# Shaping a nanobody against a Moorena mRNA interferase

The starting design is a nanobody modelled against an mRNA interferase from Moorena.

Target: MVAIPKQFEVYLVCLDPTIGFEIKKTRPCVIISPNEMNKYIKTVIIAPMTTAKRNYPTRVNLTFKGKEAQVVLDQIRTIDKSRLINKLGKLPEEIGNQVVDTLVEMFSRD

Starting nanobody: QVQLQESGGGLVQAGGSLRLSCAASGRTSNVILMGWFRQAPGKEREFVAAIFTGSGRTKYVDSVKGRFTISRDNSKNTVYLEMNSLKPEDTAVYYCGAMEITFEEIDVEKDYDYWGQGTQVTVSS

Modelled complex:
């Protein structure tokens, strides 16, 4: 029984090459896919989080759980929901708004 | 600033059972993973088992699967290792480890931030 992941929730995500038997490598990621997709489809779209301090326009800075981090929107990917291990929390509303604004800008016509 | 205290070690005959406990104190709210490791004389410390604090998902090294069970009491910030069907090769100092949230890729068998002092488990043949 797995709770439905919601947009802007942060999860610890299994990054191992093969879905399955053993969890070895993990990283925090934010759910960026909309709740309608998350409700009905077996996959979600995520962006990883990092402590790297590069100031790229495709990254959103935040404090999460008392630690400085970036949401890395240039590295979004689709994953199977079975890769979601722990819910760690949710982005503040203003950060979620920045994520959406950045994504829209990224994919705007040149 | 997490402190870990192991207990429950001792001497036991082969085929016997022990239950190890690890009590966590301090700023435990950001701990995402707790685990057990062991170090036998002359060997490197090795991963035994881990439990994710949110989901309760577990991982075990192959040599203990079916014999050891890791569990957690959320209300007491305590992790247990139930060890059954003990063998002489399980003899080691057992250490509890805890990992805080980090925004780097982590290895669940290696990247622990805090360690206890260890508890001796001796399995006689």
């Amino acid at each position: 029984m797995v709770a439905i992941p919601k947009q802007f929730e942060v999860y610890l995500v299994c990054l191992d090459p093969t879905i399955g038997f053993e969890i070895k490598k993990t990283r925090p990621c934010v759910i960026i896919s909309p709740n309608e997709m998350n409700k009905y489809i077996k996959t979600v779209i995520i962006a990883p989080m990092t402590t790297a301090k590069r100031n790229y326009p495709t990254r959103v800075n935040l404090t999460f759980k008392g630690k400085e981090a970036q949401v890395v929107l240039d590295q979004i990917r689709t994953i199977d929901k079975s890769r979601l291990i722990n819910k760690l929390g949710k982005l503040p509303e203003e950060i979620g708004n920045q994520v959406v604004d950045t994504l829209v800008e990224m994919f705007s016509r040149d | 600033q997490v402190q870990l205290q192991e207990s429950g070690g001792g001497l036991v005959q082969a085929g016997g059972s022990l239950r190890l406990s690890c009590a966590a104190s301090g700023r435990t709210s950001n701990v995402i993973l707790m685990g057990w490791f062991r170090q036998a004389p002359g060997k490197e410390r090795e991963f035994v088992a881990a439990i994710f604090t949110g989901s309760g998902r577990t991982k075990y090294v192959d040599s203990v699967k079916g014999r050891f069970t890791i569990s957690r009491d959320n209300s007491k910030n305590t992790v247990y290792l139930e060890m059954n069907s003990l063998k002489p090769e399980d003899t080691a100092v057992y250490y509890c480890g805890a990992m805080e949230i980090t925004f780097e890729e982590i290895d669940v068998e290696k990247d622990y931030d805090y360690w206890g002092q260890g508890t001796q488990v001796t399995v006689s043949s």

Numbering runs sequentially along each chain, not by an antibody scheme. The nanobody's CDR1 and CDR2 loops lie against target L12, I23, I85 and N86. CDR3 sets F103 among target P28, M49, F64 and A69, then forms backbone hydrogen bonds with target K24 and T26.

All structures and binding effects here, however plausible, are computed rather than measured. Each mutant is made from, and compared with, the best design so far.

## 1. I106V+D107G

Problem: In CDR3, I106 lies against target T26 and bonds to its backbone, while D107 touches target K24 and K25. What does I106V+D107G do?

Solution: The mutant is predicted to bind worse. The pose shifts, V106 meets target P48, T50 and Q75, and G107 has no steady partner. Losing the T26 backbone bond may contribute.

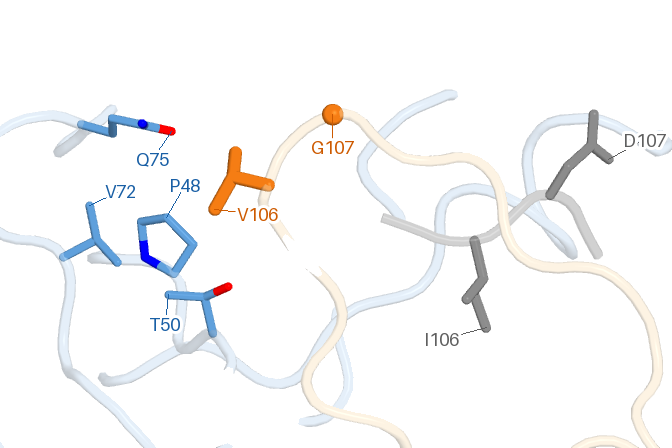
I106V+D107G near target P48, T50 and Q75, with the old binder laid onto the new pose, old side chains gray, new ones orange and target residues blue. Dashes in these pictures mark polar contacts in a single prediction; some don't hold up in repeat predictions, and the text doesn't count them.

## 2. G54Q+F103Q

Problem: G54 in CDR2 grazes target N86, and F103 nestles among target P28, M49, T50, F64, K67 and A69. How does G54Q+F103Q fare?

Solution: Predicted affinity falls sharply, and no reliable pose emerges. Polar glutamine probably suits the largely nonpolar pocket poorly, though either substitution could be responsible.

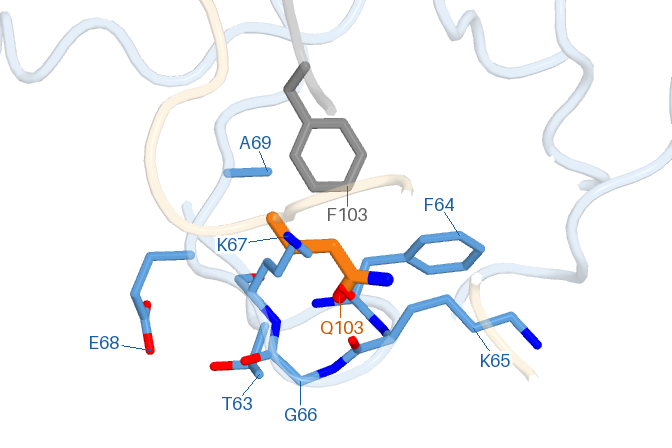
F103Q laid onto the earlier pose, near target F64, K67 and A69.

## 3. I32M+R57W

Problem: I32 in CDR1 touches target L12 and bonds to target N86 through its backbone. R57 in CDR2 rests on target I23 and I85. What follows from I32M+R57W?

Solution: The calculation strongly disfavors it. M32 keeps only the L12 contact, W57 keeps only I23, and F103 loses its backbone bond to target T51. The new shapes may fit this surface poorly.

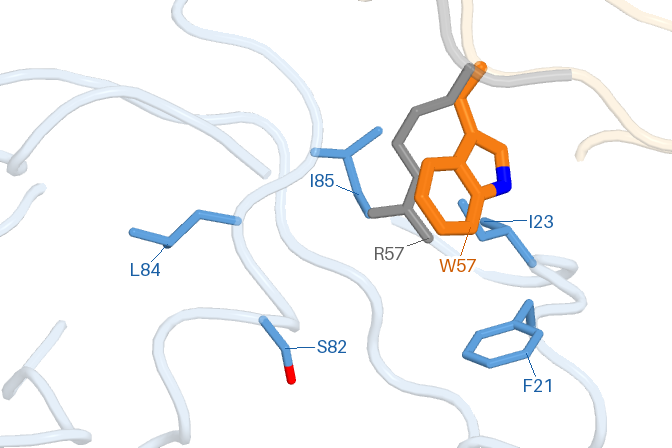
R57W beside target F21, I23 and I85.

## 4. N30S

Problem: N30 in CDR1 hydrogen-bonds to the backbone of target K65. What happens with N30S?

Solution: This mutant is predicted to bind far worse and cannot be placed with confidence. Serine may be too short to reach that backbone.

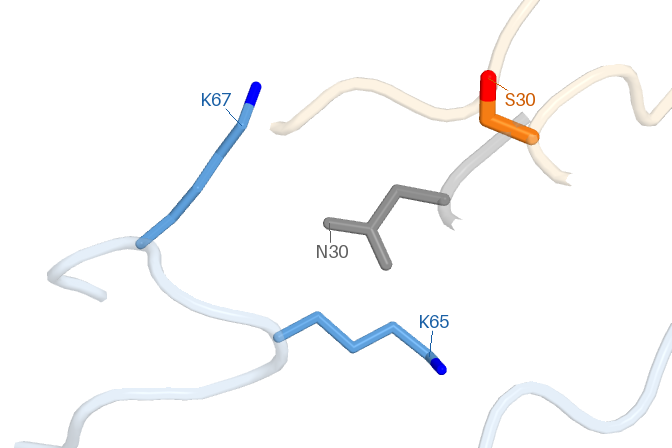
N30S near target K65 and K67.

## 5. F52H+G54Y

Problem: F52 in CDR2 contacts target L12, I23, T26, I85 and N86, while G54 just brushes N86. What is the effect of F52H+G54Y?

Solution: Predicted affinity decreases greatly, leaving no dependable pose. Histidine may be too polar for this patch, or tyrosine too bulky for the turn.

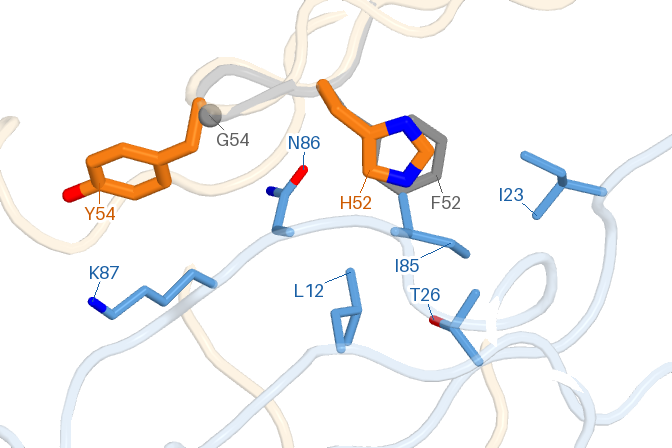
F52H+G54Y laid onto the earlier pose, near target L12, I23, I85 and N86.

## 6. T53Q+G54N

Problem: In CDR2, T53 and G54 each only skim target N86. How does T53Q+G54N compare?

Solution: It is predicted to bind better and becomes the best design so far. Q53 stays peripheral, but N54 bonds through its backbone to target N86 and also bonds to the backbone of target K87. These links plausibly outweigh the lost backbone bonds of I32 and F103, though neither substitution is tested alone.

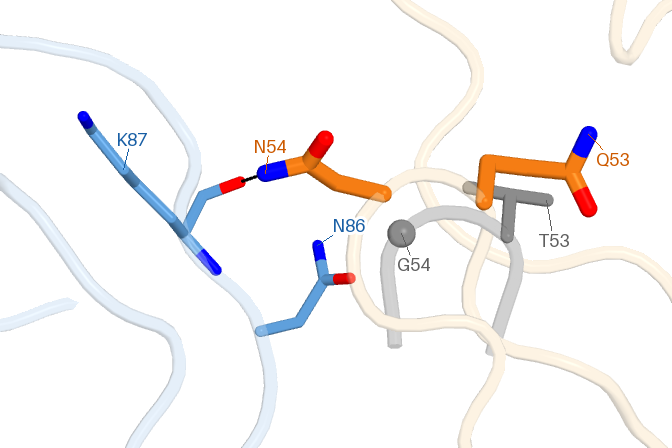
T53Q+G54N beside target N86 and K87.

## 7. K59D

Problem: K59 in CDR2 lies against target I23 and hydrogen-bonds to its backbone. What does K59D change?

Solution: Predicted affinity decreases. D59 still touches I23 but loses the bond. Aspartate cannot donate a hydrogen bond to a backbone carbonyl, and nearby target E22 may repel it.

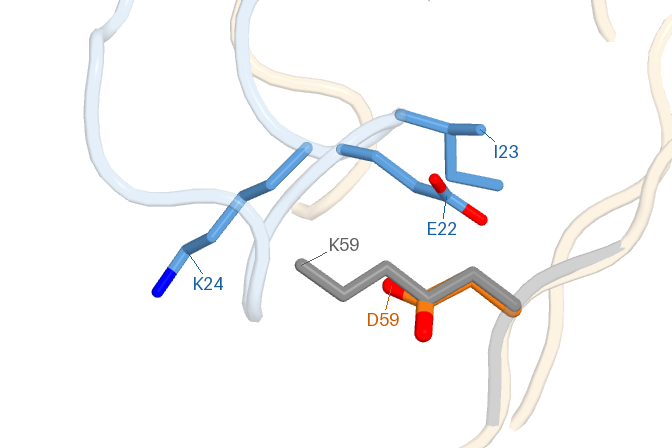
K59D near target E22, I23 and K24.

## 8. F103Y+V108R

Problem: F103 occupies the pocket by target M49 and F64. V108, also in CDR3, touches target I23 and K24 and pairs with the K24 backbone. How does F103Y+V108R fare?

Solution: It is heavily disfavored by the calculation, with no trustworthy pose. The added hydroxyl may crowd the pocket, or arginine may be repelled by K24.

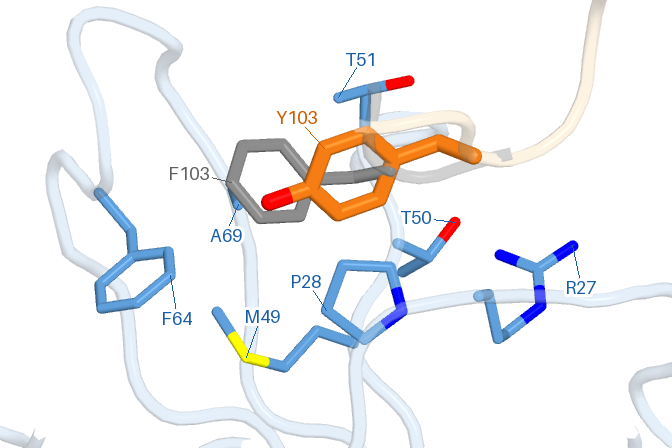
F103Y among target P28, M49, F64 and A69.

## 9. K59Q+I101L

Problem: K59 bonds to the target I23 backbone. I101 in CDR3 contacts target F64, K65, K67 and L88, with a backbone bond to K67. What comes of K59Q+I101L?

Solution: Predicted affinity is about unchanged, and neither substitution is kept. Q59 preserves the I23 bond and touches target E22, while L101 loses the L88 contact and the K67 bond. The effects could be small, or could cancel.

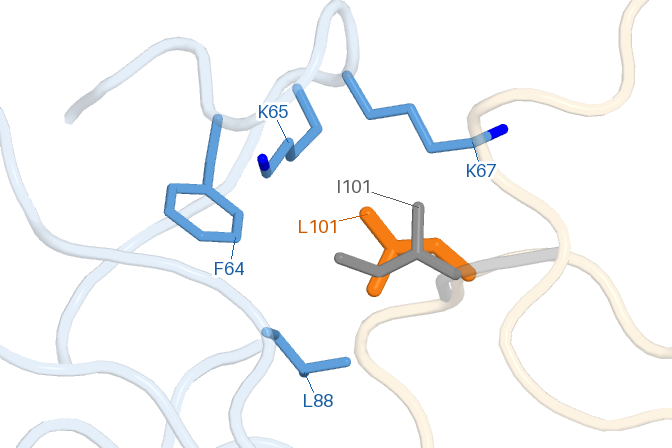
I101L beside target F64, K65, K67 and L88.

## 10. F52L+F103W

Problem: F52 covers target L12, I23, I85 and N86, and F103 sits by target M49 and F64. What does F52L+F103W do?

Solution: Predicted affinity falls steeply, and the pose becomes uncertain. Both replacements are hydrophobic, so shape may be at issue, with leucine covering too little or tryptophan needing too much room.

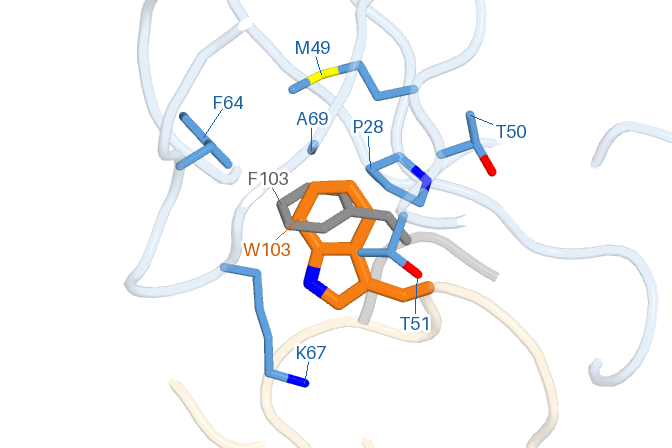
F103W among target P28, M49, F64 and A69.

## 11. I106V+D107G

Problem: With T53Q+G54N in place, I106 still bonds to and touches target T26, but D107 only grazes target K24 and K25. How does I106V+D107G fare here?

Solution: The mutant is predicted to bind much worse, with no reliable placement. Since the pair also moved the pose earlier, a smaller side chain beside a flexible glycine may loosen this stretch of CDR3.

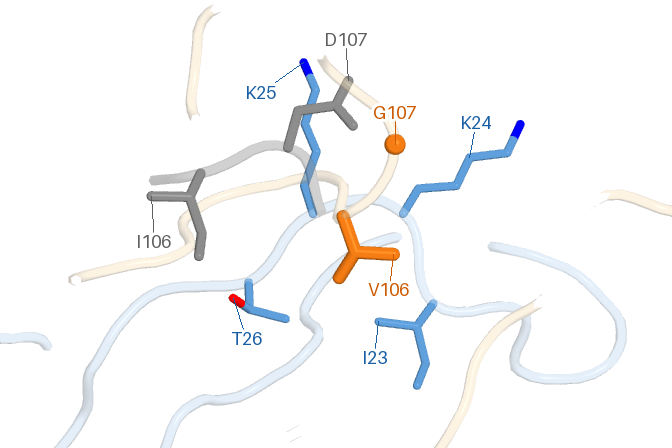
I106V+D107G laid onto the earlier pose, along target I23 to T26.

## 12. I101L

Problem: I101 touches target F64, K65, K67 and L88, and its backbone bonds to K67. What does I101L do alone?

Solution: Predicted affinity rises, and I101L is carried forward. L101 keeps those neighbors but loses the bond, so the contacts do not explain the gain. Leucine may simply fit better, and K59Q may have masked this in mutant 9.

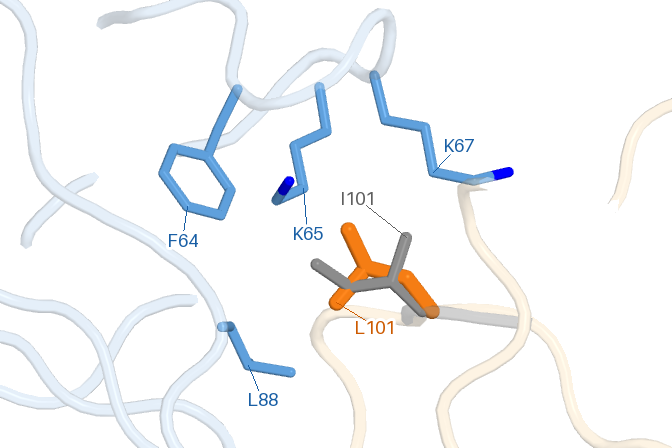
I101L against target F64, K65, K67 and L88.

## 13. F103L

Problem: F103 contacts target P28, M49, T50, F64, K67 and A69. What is the effect of F103L?

Solution: The calculation disfavors it. L103 no longer reaches T50 or A69, and N30 loses its bond to target K65. Leucine probably fills the pocket less completely than a phenyl ring.

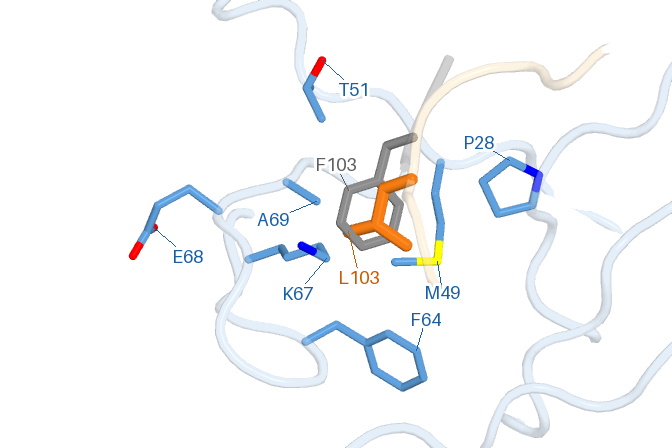
F103L among target P28, M49, F64 and A69.

## 14. T102H

Problem: T102 in CDR3 makes only glancing contact with target P28. What follows from T102H?

Solution: Predicted affinity hardly moves, so T102 stays. H102 is equally peripheral, which may explain the tolerance. F103 regains its backbone bond to target T51, while L101 loses touch with target K67.

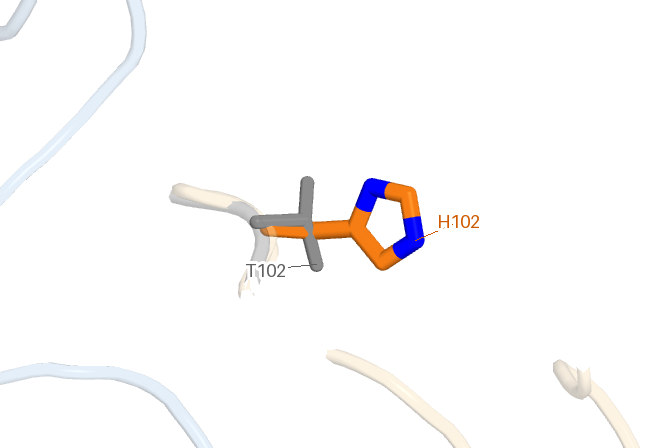
T102H, with no target residue close enough to be drawn.

## 15. I32V+M99I

Problem: I32 rests on target L12 and L88, while M99 in CDR3 has no steady target contact. How does I32V+M99I compare?

Solution: The calculation favors this mutant, making it the best design so far. V32 keeps the same partners, and I99 stays off the interface. F52 gains contact with target T26 as I106 loses it. The contacts offer no clear explanation, though the loops may settle more comfortably.

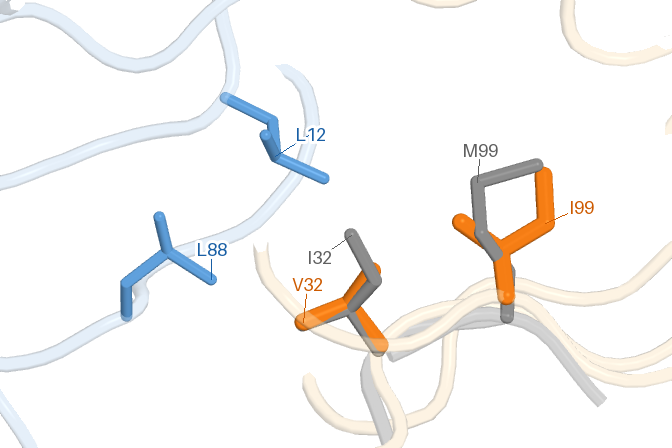
I32V+M99I, with target L12 and L88.

## 16. S55L+F103Y

Problem: S55 in CDR2 hydrogen-bonds to target N86 and the target I85 backbone. F103 sits in its pocket, backbone-bonded to target T51. What happens with S55L+F103Y?

Solution: Predicted affinity decreases markedly. L55 keeps only its backbone bond to N86 among those bonds, and N54 loses its bond to target K87. Y103 bonds to the target F64 backbone but gives up the T51 bond. Removing the serine hydroxyl plausibly weakens the CDR2 network, though tyrosine may share the blame.

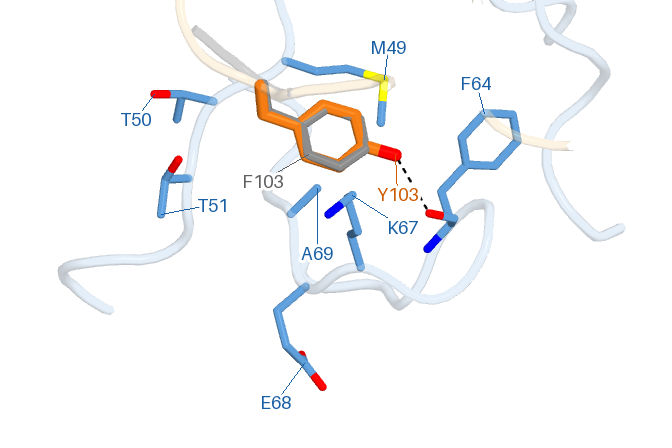
F103Y among target M49, T51, F64 and E68.

## 17. N30Y+E104D

Problem: N30 bonds to the target K65 backbone, and E104 in CDR3 bonds to target T51. What does N30Y+E104D do?

Solution: This mutant is predicted to bind worse. Y30 and D104 keep those bonds and lie closely against their partners, although L101 loses contact with target F64. The contacts leave the decline largely unexplained.

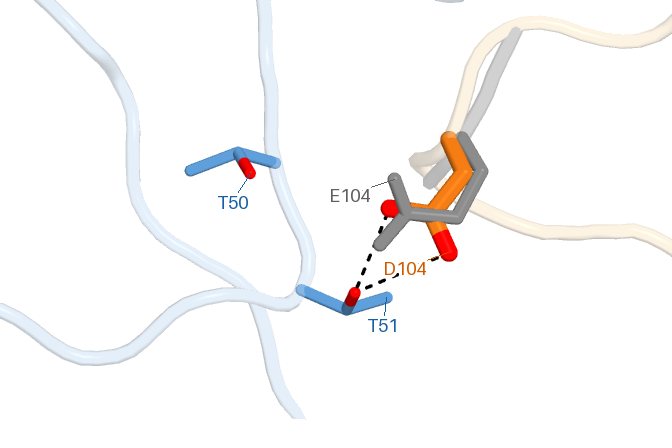
E104D beside target T50 and T51.

## 18. E100R+T102I

Problem: In CDR3, E100 touches target K67 and forms a salt bridge with it, while T102 skims target P28. How does E100R+T102I fare?

Solution: Predicted affinity falls. R100 has no steady partner, L101 loses contact with K67, and I102 remains peripheral. Reversing the charge beside a lysine is the likelier cause.

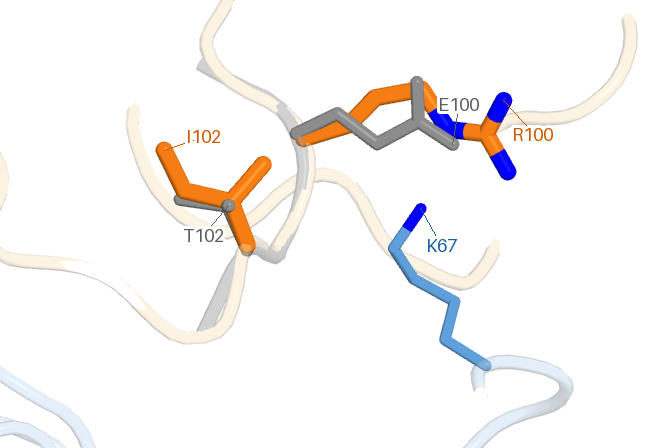
E100R+T102I, with target K67.

## 19. E100D+F103P

Problem: E100 pairs with target K67, and F103 fills the pocket while bonding to the target T51 backbone. What comes of E100D+F103P?

Solution: The calculation strongly disfavors the mutant and finds no convincing pose. Proline removes the aromatic ring and constrains the backbone, while the shorter aspartate may struggle to reach K67.

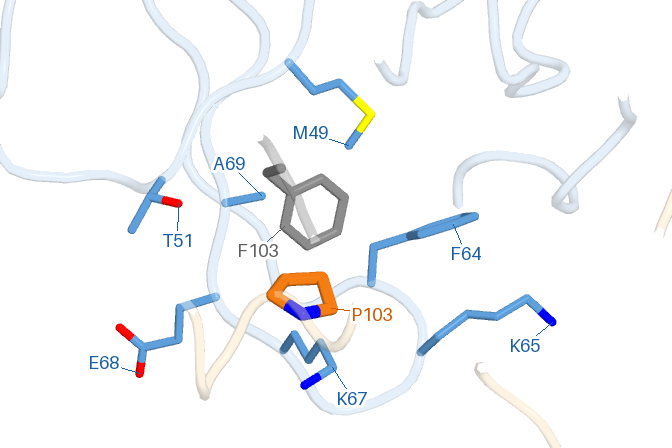
F103P laid onto the earlier pose, near target M49, T51, F64 and A69.

## What this target wants

The best design overall is mutant 15, carrying I32V+T53Q+G54N+M99I+I101L. It is predicted to bind far better than the start, with a confidently modelled interface.

Final nanobody: QVQLQESGGGLVQAGGSLRLSCAASGRTSNVVLMGWFRQAPGKEREFVAAIFQNSGRTKYVDSVKGRFTISRDNSKNTVYLEMNSLKPEDTAVYYCGAIELTFEEIDVEKDYDYWGQGTQVTVSS

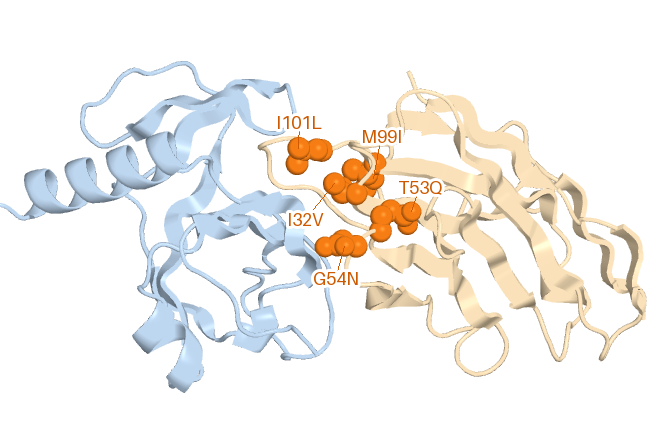
The final complex, with the target pale blue, the binder pale orange and side chains that differ from the start as orange spheres.

The predictions favor phenylalanine at binder position 103, in the pocket lined by target P28, M49, F64 and A69, and at 52, over target L12, I23 and I85. Every mutant altering either is disfavored, though only F103L is tested alone. Around them, the preferred design has aliphatic side chains: L101 against target F64, and V32 against target L12 and L88.

Polar groups appear to need the right reach and charge. The predictions favor binder N30 at the target K65 backbone, N54 and S55 along target I85 to K87, K59 by target E22 and I23, and E100 opposite target K67. Binder I106 and V108 supply backbone pairing with target T26 and K24, while position 102 tolerates histidine.

The calculations argue against shortening N30 to serine, reversing the charge at 59 or 100, stripping the hydroxyl from S55, and trimming I106 and D107 together.